Barrier-to-autointegration factor, a small DNA-binding protein, posed a mixed chemical problem. The site combined aliphatic and aromatic side chains on helices with loops bearing charges and glycines, so a binder had to cover nonpolar surface while accommodating the polar groups beside it.

Target sequence: MSSTSQKHRDFVAEPMGEKPVGSLAGIGDVLGRKLEEKGFDKAYVVLGQFLVLRKDEELFREWLKETCGANAKQSRDCSGCLREWCDAFL

Starting minibinder, 88 residues: GKKLTLKTKDYEIEFEFEDESEDTEELIDWFEELLEVYKKFIEIFEKEGLLKSVERSLKFFKELVIRYFRAKGVDIKITLEEEEEEEE

Predicted structure:
């Protein structure tokens, strides 16, 4: 069995559309709420930040930790989810 | 300064870098590549007819880019314009 979650597989299976930020792997209700408070309510807004920082993904993961309190696993899951989506559709 | 332009169906964004040091040149080249990728992202939303999401994405992208370059010590000026249509 792959180590990727069903949430990860669901997210990367199609264009993200207007899916909420909580659709991202690693981002549950608590982290999603904190991101929404900062204006990152949709997955596509977080993708914008990921793209700006994608040359240095560690900066994206640090930003995520500082912005919503993600731990190391949650931030890796989120960045990996976004990277795979980009590989599939961009 | 150096100018880069992102054109979408309904919007045009200009990115102007005020002064360029040799340290800034590589960052600008990377940013030009980023814009090509970001345009593809916007095109997906345009094809799906999600025009308000396009507008919101571009406004947020502008803010994120400003913050990114400020953190790098690079001055950048960004202009976002909506293409106006003439009434028929």
């Amino acid at each position: 069995m792959s180590s990727t979650s069903q949430k990860h597989r669901d997210f990367v299976a199609e264009p993200m559309g207007e899916k909420p930020v909580g659709s991202l792997a690693g981002i549950g209700d608590v982290l999603g709420r904190k991101l929404e408070e900062k204006g990152f309510d949709k997955a596509y807004v977080v993708l914008g930040q990921f793209l700006v920082l994608r040359k240095d993904e560690e900066l994206f993961r640090e930003w995520l930790k500082e912005t919503c309190g993600a731990n190391a696993k949650q931030s890796r899951d989120c960045s990996g989810c976004l990277r795979e989506w980009c590989d599939a559709f961009l | 300064g150096k100018k880069l332009t992102l054109k979408t169906k309904d919007y045009e964004i200009e990115f102007e870098f005020e002064d360029e040091s040799e340290d800034t040149e590589e960052l600008i080249d990377w940013f030009e590549e980023l814009l090509e990728v970001y345009k593809k992202f916007i095109e997906i939303f345009e094809k799906e007819g999600l025009l308000k999401s396009v507008e919101r994405s571009l406004k947020f992208f502008k803010e994120l880019v400003i913050r990114y370059f400020r953190a790098k010590g690079v001055d950048i000026k960004i202009t976002l314009e909506e293409e106006e249509e003439e009434e028929e």

All structures and outcomes were computed rather than measured, with each swap's effect inferred from a prediction of the complex.

The starting design, which was the first running best, met the site with two helices and the loop between them. Its first helix reached target Y44, L51, W85 and L90, among others, while its second ran along the stretch from target G39 to L53.

## Variant 1: I44→P + L50→K

Binder I44, in the first helix, rested against target F89, and L50, in the loop, lay on target G17 and E18. The binder with both swaps was predicted to be a far weaker hit than the running best. It could not be placed reliably on the target. Proline may have disrupted the helix, although the lysine's share could not be separated.

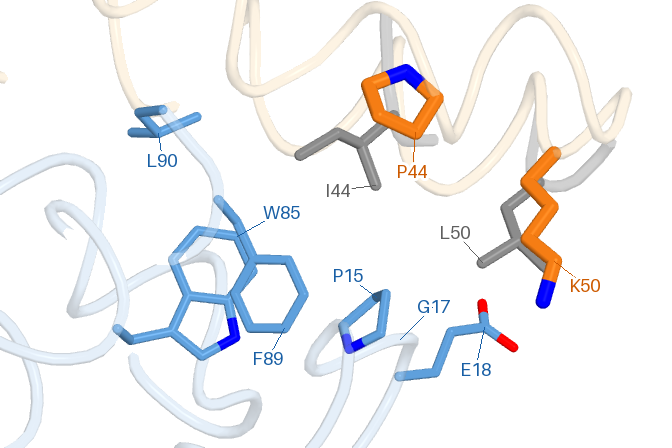
I44→P + L50→K overlaid on the earlier pose, with old side chains gray, new ones orange, and target residues, including G17, E18 and F89, blue. Each close-up shows one of several predicted models, with close polar atoms joined by dashes; only those that persist from model to model count as bonds in the text.

## Variant 2: E33→R

Binder E33, in the first helix, had no lasting contact with the target. It seemed that reversing its charge left predicted affinity much lower. The arginine found no steady partner either, while binder I44 gained contact with target W85 and binder K72 formed a salt bridge to target D56. These contacts did not explain the loss.

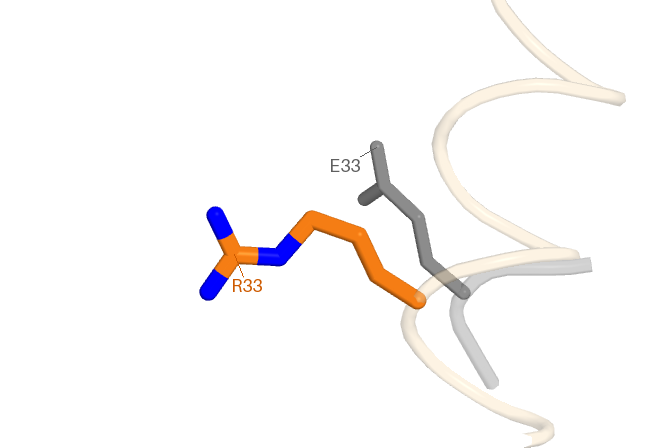
E33→R, with no target residue near enough to be drawn.

## Variant 3: F60→V

In the second helix, binder F60 leaned on target V45. Versus the running best, the valine variant was probably about as good a binder, by prediction, and it was not kept. Valine still reached target V45, suggesting that this contact did not require an aromatic ring.

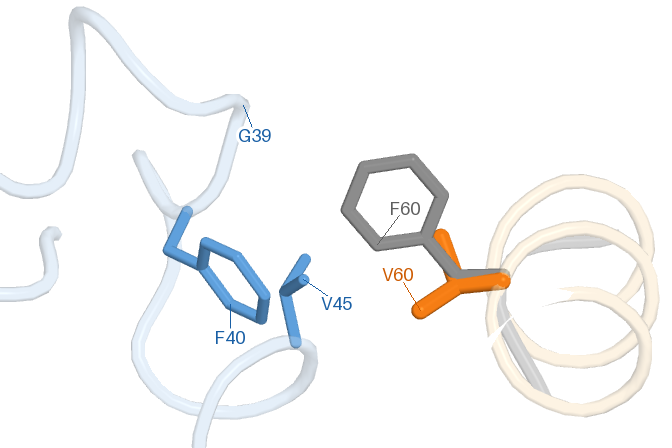
F60→V beside target G39, F40 and V45.

## Variant 4: F60→E

The same phenylalanine over target V45 became glutamate. With F60→E in place, predicted binding rose, and this variant became the running best. Glutamate kept the V45 contact, while binder I44 loosened from target F89. Its methylenes may have covered the valine while the carboxylate stayed in water, though the contacts gave no clear cause for the gain.

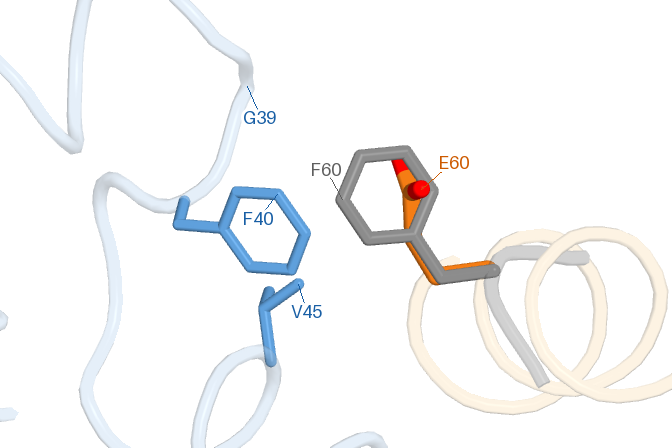
F60→E beside target G39, F40 and V45.

## Variant 5: F41→K + L64→N

Binder F41, in the first helix, sat among target Y44, L47, W85 and L90, and L64, in the second, covered target F40, G48 and Q49. The pair was worth a look because it severely impaired modelled binding. No dependable arrangement of the complex emerged. Burying lysine among hydrophobic residues was a plausible cost, but neither swap was tested alone.

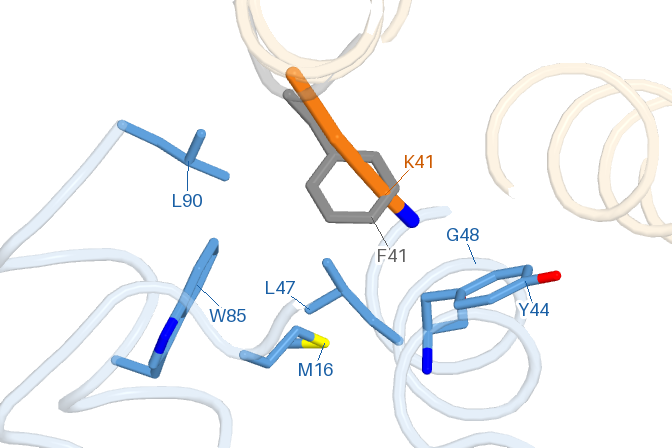
F41→K overlaid on the earlier pose, among target M16, Y44, L47, W85 and L90.

## Variant 6: E48→Q + R56→K

Binder E48, in the first helix, only grazed target P15 and G17. Binder R56, in the second, formed a salt bridge with target D41, hydrogen-bonded to the G39 backbone and lay against Y44. The binder with these swaps was a far weaker predicted hit than the running best, and its position was uncertain. Lysine kept the charge but perhaps could not bridge several partners as the guanidinium group had. The lost charge at binder position 48 may also have mattered.

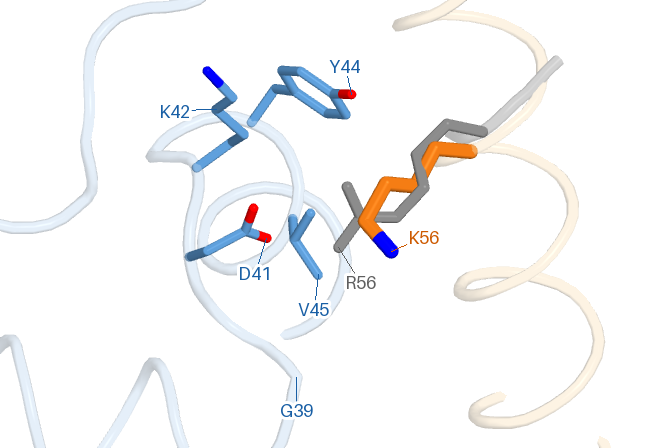
R56→K overlaid on the earlier pose, near target G39, D41 and Y44.

## Variant 7: W30→E

Binder W30, in the first helix, spread across target V52 and K55. Glutamate appeared to leave computed affinity lower. It made a salt bridge to target K55 but gave up V52. In this background, an ion pair apparently did not repay the lost nonpolar contact.

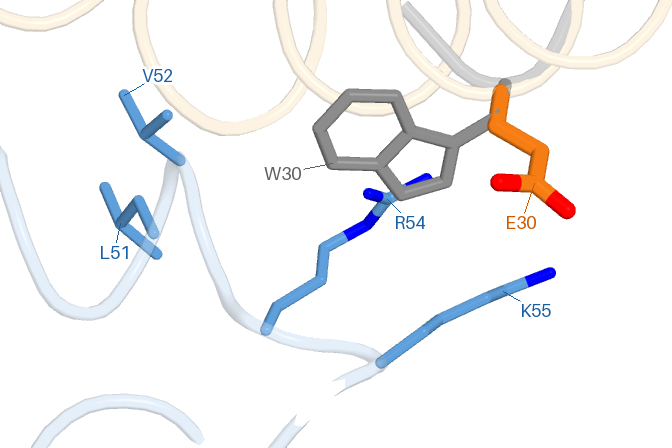
W30→E near target L51, V52, R54 and K55.

## Variant 8: K40→Q + S57→E

Binder K40, in the first helix, touched target L90, and S57, in the second, sat against target Y44. Versus the running best, this variant was expected to be much the weaker binder. Its docking was too uncertain to assign contacts. Glutamate may have crowded the tyrosine where serine had fitted, but the glutamine could have contributed too.

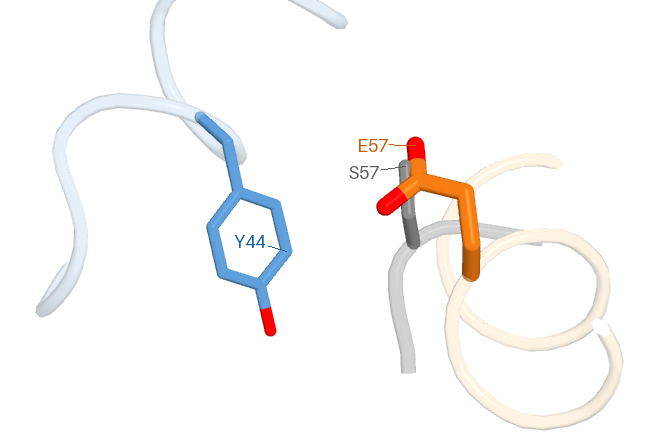
S57→E next to target Y44.

## Variant 9: W30→I + F41→W

Both aromatics belonged to the binder's first helix, W30 meeting target V52 and K55, and F41 meeting target Y44, L47, W85 and L90. With the two swaps in place, predicted binding fell sharply. No trustworthy binding mode remained. The indole may have been too large for the pocket, or isoleucine too short to replace binder W30.

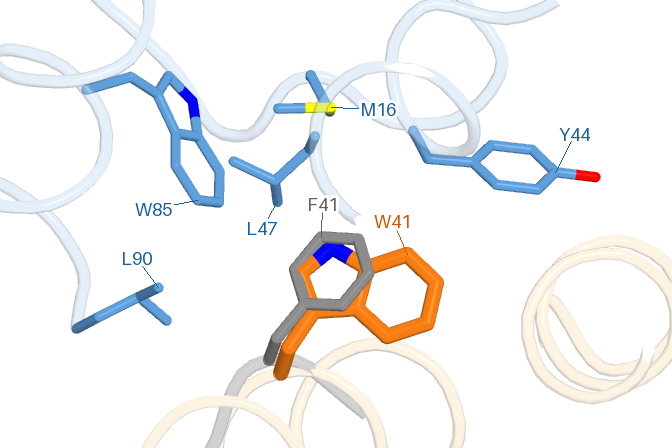
F41→W overlaid on the earlier pose, among target M16, Y44, L47, W85 and L90.

## Variant 10: V65→E + Y68→H

In the second helix, binder V65 brushed target V52, and Y68 covered target V52 and L53. These swaps were notable for greatly impairing predicted binding. The binder had no well-defined placement. Both changes brought more polar groups toward an aliphatic patch, which probably suited it poorly.

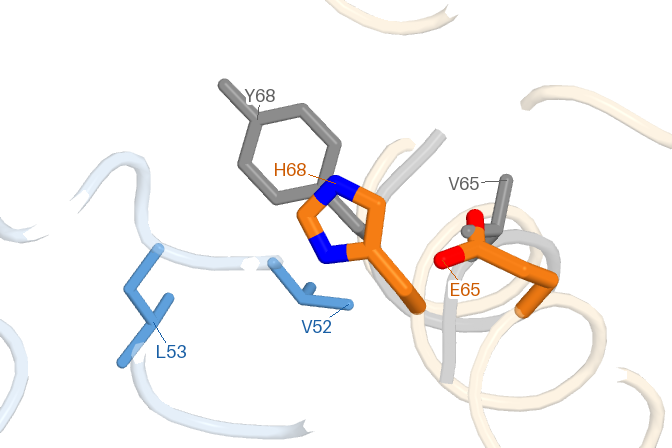
V65→E + Y68→H facing target V52 and L53.

## Variant 11: L34→E

Binder L34, in the first helix, nestled against target L51 and V52. The binder with glutamate there was modelled as a far weaker hit than the running best. No reliable complex was obtained. This single swap suggested that stripping water from a carboxylate to set it against leucine and valine was too costly.

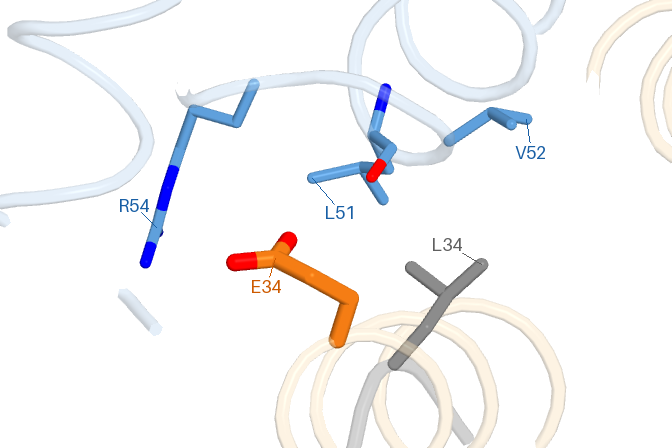
L34→E near target L51, V52 and R54.

## Variant 12: W30→Q + F41→E

Binder W30 lay over target V52 and K55, while F41 occupied the pocket formed by target Y44, L47, W85 and L90. It seemed that the two polar replacements left predicted affinity far lower. The binder's position was unresolved. A charge in that pocket was a likely penalty, although the glutamine's effect was not isolated.

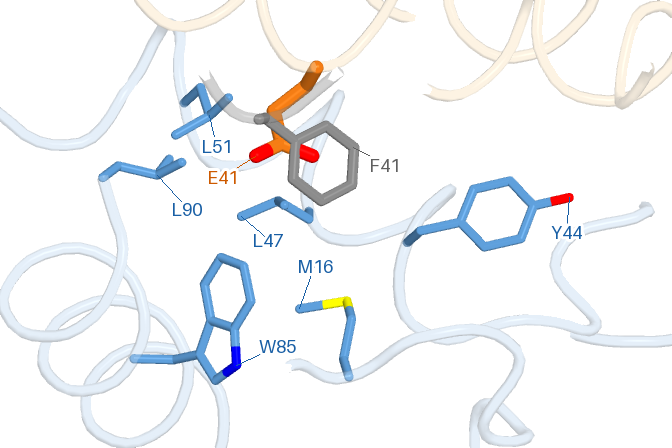
F41→E among target M16, Y44, L47, L51, W85 and L90.

## Variant 13: I44→M + F45→M

In the first helix, binder I44 only skimmed target P15, W85, F89 and L90, and F45 contacted target G17 and Y44. Versus the running best, this variant was predicted to be the stronger binder, and both swaps were carried forward with F60→E.

Binder M44 settled against target P15, W85 and F89, while M45 kept target Y44 and released G17. Binder F41 now also reached target M16, and binder S53 added packing with target E18 and a hydrogen bond to Y44. Flexible, unbranched methionines probably let the helix seat more closely, though neither could be credited alone.

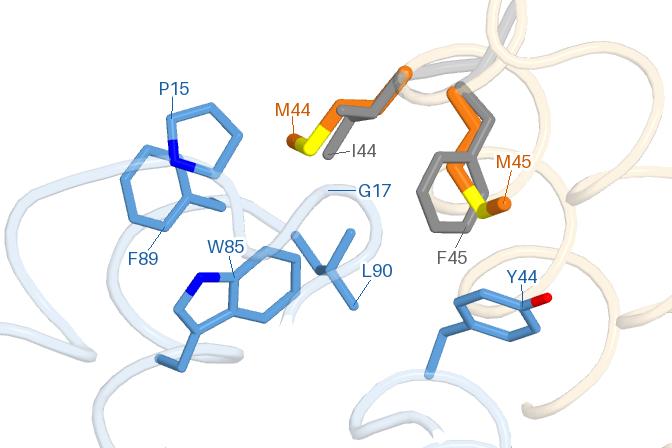
I44→M + F45→M with target P15, G17, Y44, W85 and F89.

## Variant 14: W30→E

This swap recurred on the new running best, where binder W30 still touched target V52 and K55. With glutamate in place, predicted binding stayed about level, and tryptophan was retained. Binder E30 lay against target K55 without a salt bridge. The closer fit around the methionines may have made the tryptophan less necessary than in variant 7.

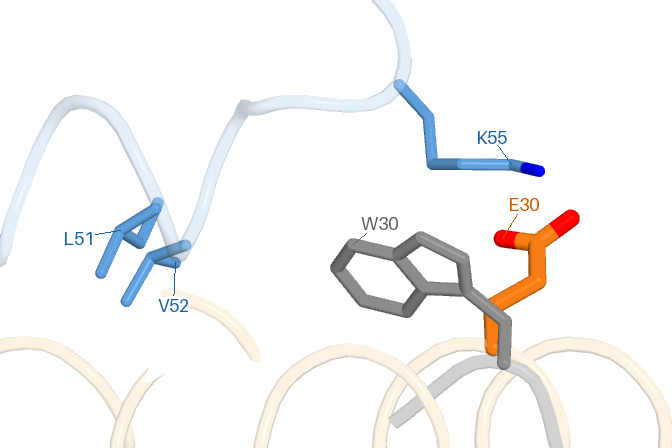
W30→E near target L51, V52 and K55.

## Variant 15: L64→Y

Binder L64, in the second helix, fitted against target F40, G48 and Q49. The tyrosine swap merited attention because it badly impaired computed binding. No credible docking was found. The glycine presumably allowed the helices to approach closely, leaving too little room for a rigid ring.

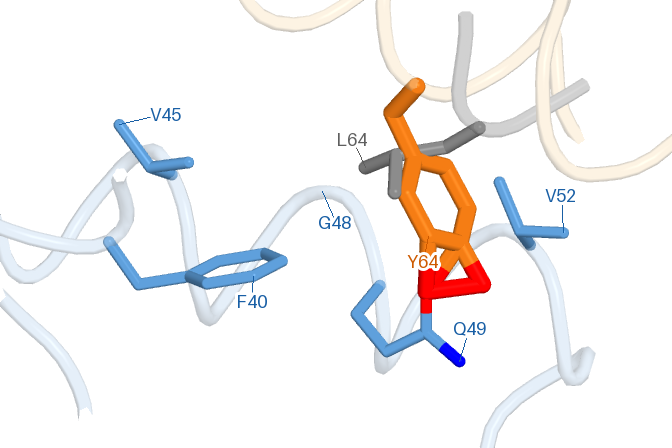
L64→Y opposite target F40, G48 and Q49.

## Variant 16: L34→Y + S57→G

Binder L34 contacted target L51 from the first helix, and S57 contacted target Y44 from the second. The binder with both swaps was a weaker predicted hit than the running best. Its tyrosine left target L51 for R54 and K55, and its glycine scarcely reached target Y44. Binder V37 picked up target L51, and binder F61 gained target G48. These additions apparently did not offset the lost packing, and glycine may also have loosened its helix.

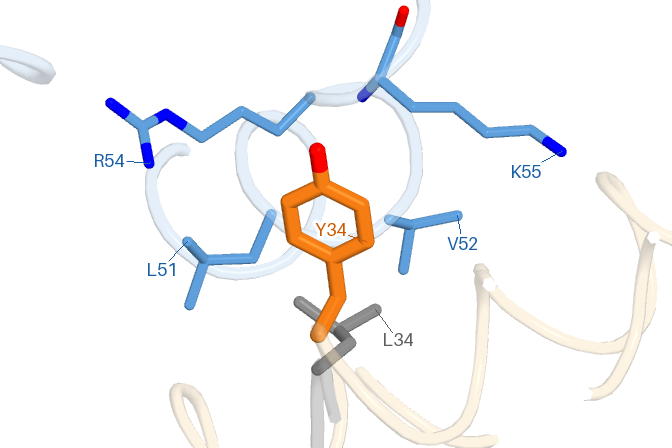
L34→Y near target L51, V52, R54 and K55.

## Variant 17: E48→W + L64→M

Binder E48 made glancing contact with target P15 and G17, and L64 covered target F40, G48 and Q49. Together, the swaps appeared to leave modelled affinity much lower. Tryptophan rested on target P15, and methionine added target V52 to the leucine's partners. However, binder F41 lost target M16, and binder S53 lost its packing with target E18. Either replacement may have nudged the binder out of its close fit.

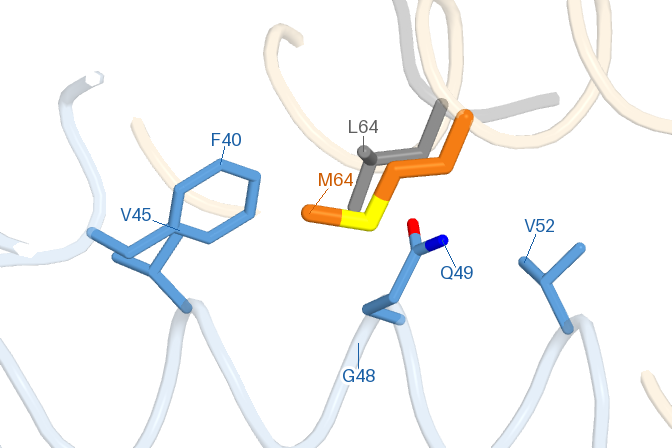
L64→M opposite target F40, G48, Q49 and V52.

## Variant 18: L64→Q

The binder leucine over target F40, G48 and Q49 became glutamine. Versus the running best, this variant was predicted to bind about equally well, and it was not adopted. Glutamine lost target F40, stayed against G48 and Q49, and hydrogen-bonded to the backbone of V45 and to Q49. Those bonds plausibly compensated for burying an amide.

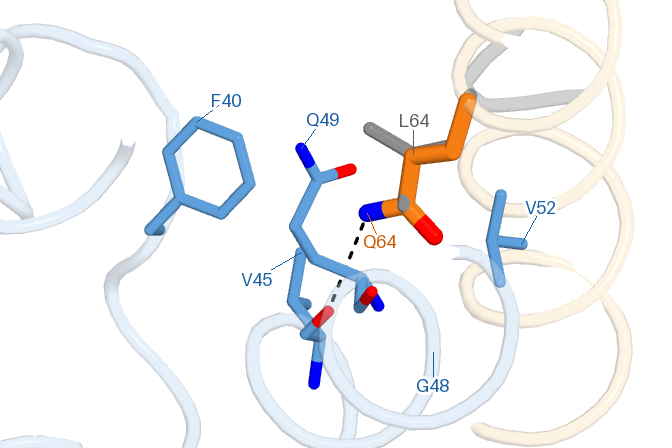
L64→Q opposite target F40, V45, G48 and Q49.

## The final design and the site's preferences

The overall best was variant 13, carrying I44→M + F45→M + F60→E, and it was predicted to bind far better than the start.

Final sequence: GKKLTLKTKDYEIEFEFEDESEDTEELIDWFEELLEVYKKFIEMMEKEGLLKSVERSLKEFKELVIRYFRAKGVDIKITLEEEEEEEE

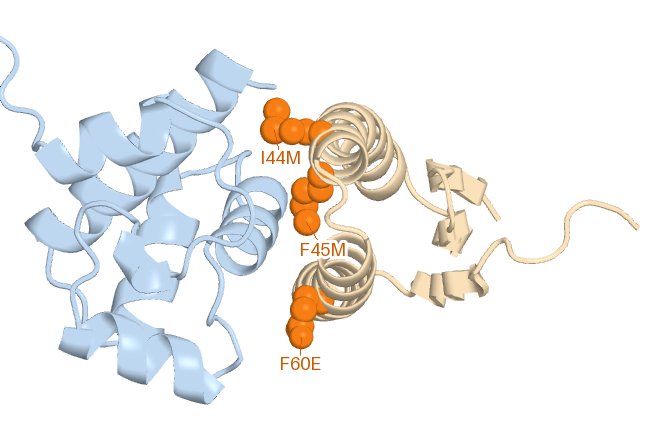
The final complex, with the target pale blue, the binder pale orange and the side chains changed from the start as orange spheres.

The predictions favored a fitted hydrophobic core: binder F41 among target M16, Y44, L47, W85 and L90, flexible methionines at binder positions 44 and 45, and binder L34 on target L51. On the second helix, they favored keeping R56 paired with target G39 and D41, small serines at 53 and 57 beside target Y44, and Y68 over target V52 and L53. The evidence for binder F41, R56, S57 and Y68 came from paired swaps, and that for S53 from contacts alone.

Binder position 60 fared best with glutamate, position 64 accepted leucine or a hydrogen-bonding glutamine, and the value of W30 depended on the background. The predictions argued against charge at binder positions 34 and 41, oversized rings at 41 and 64, arginine at 33, and probably proline or glycine within the contact helices.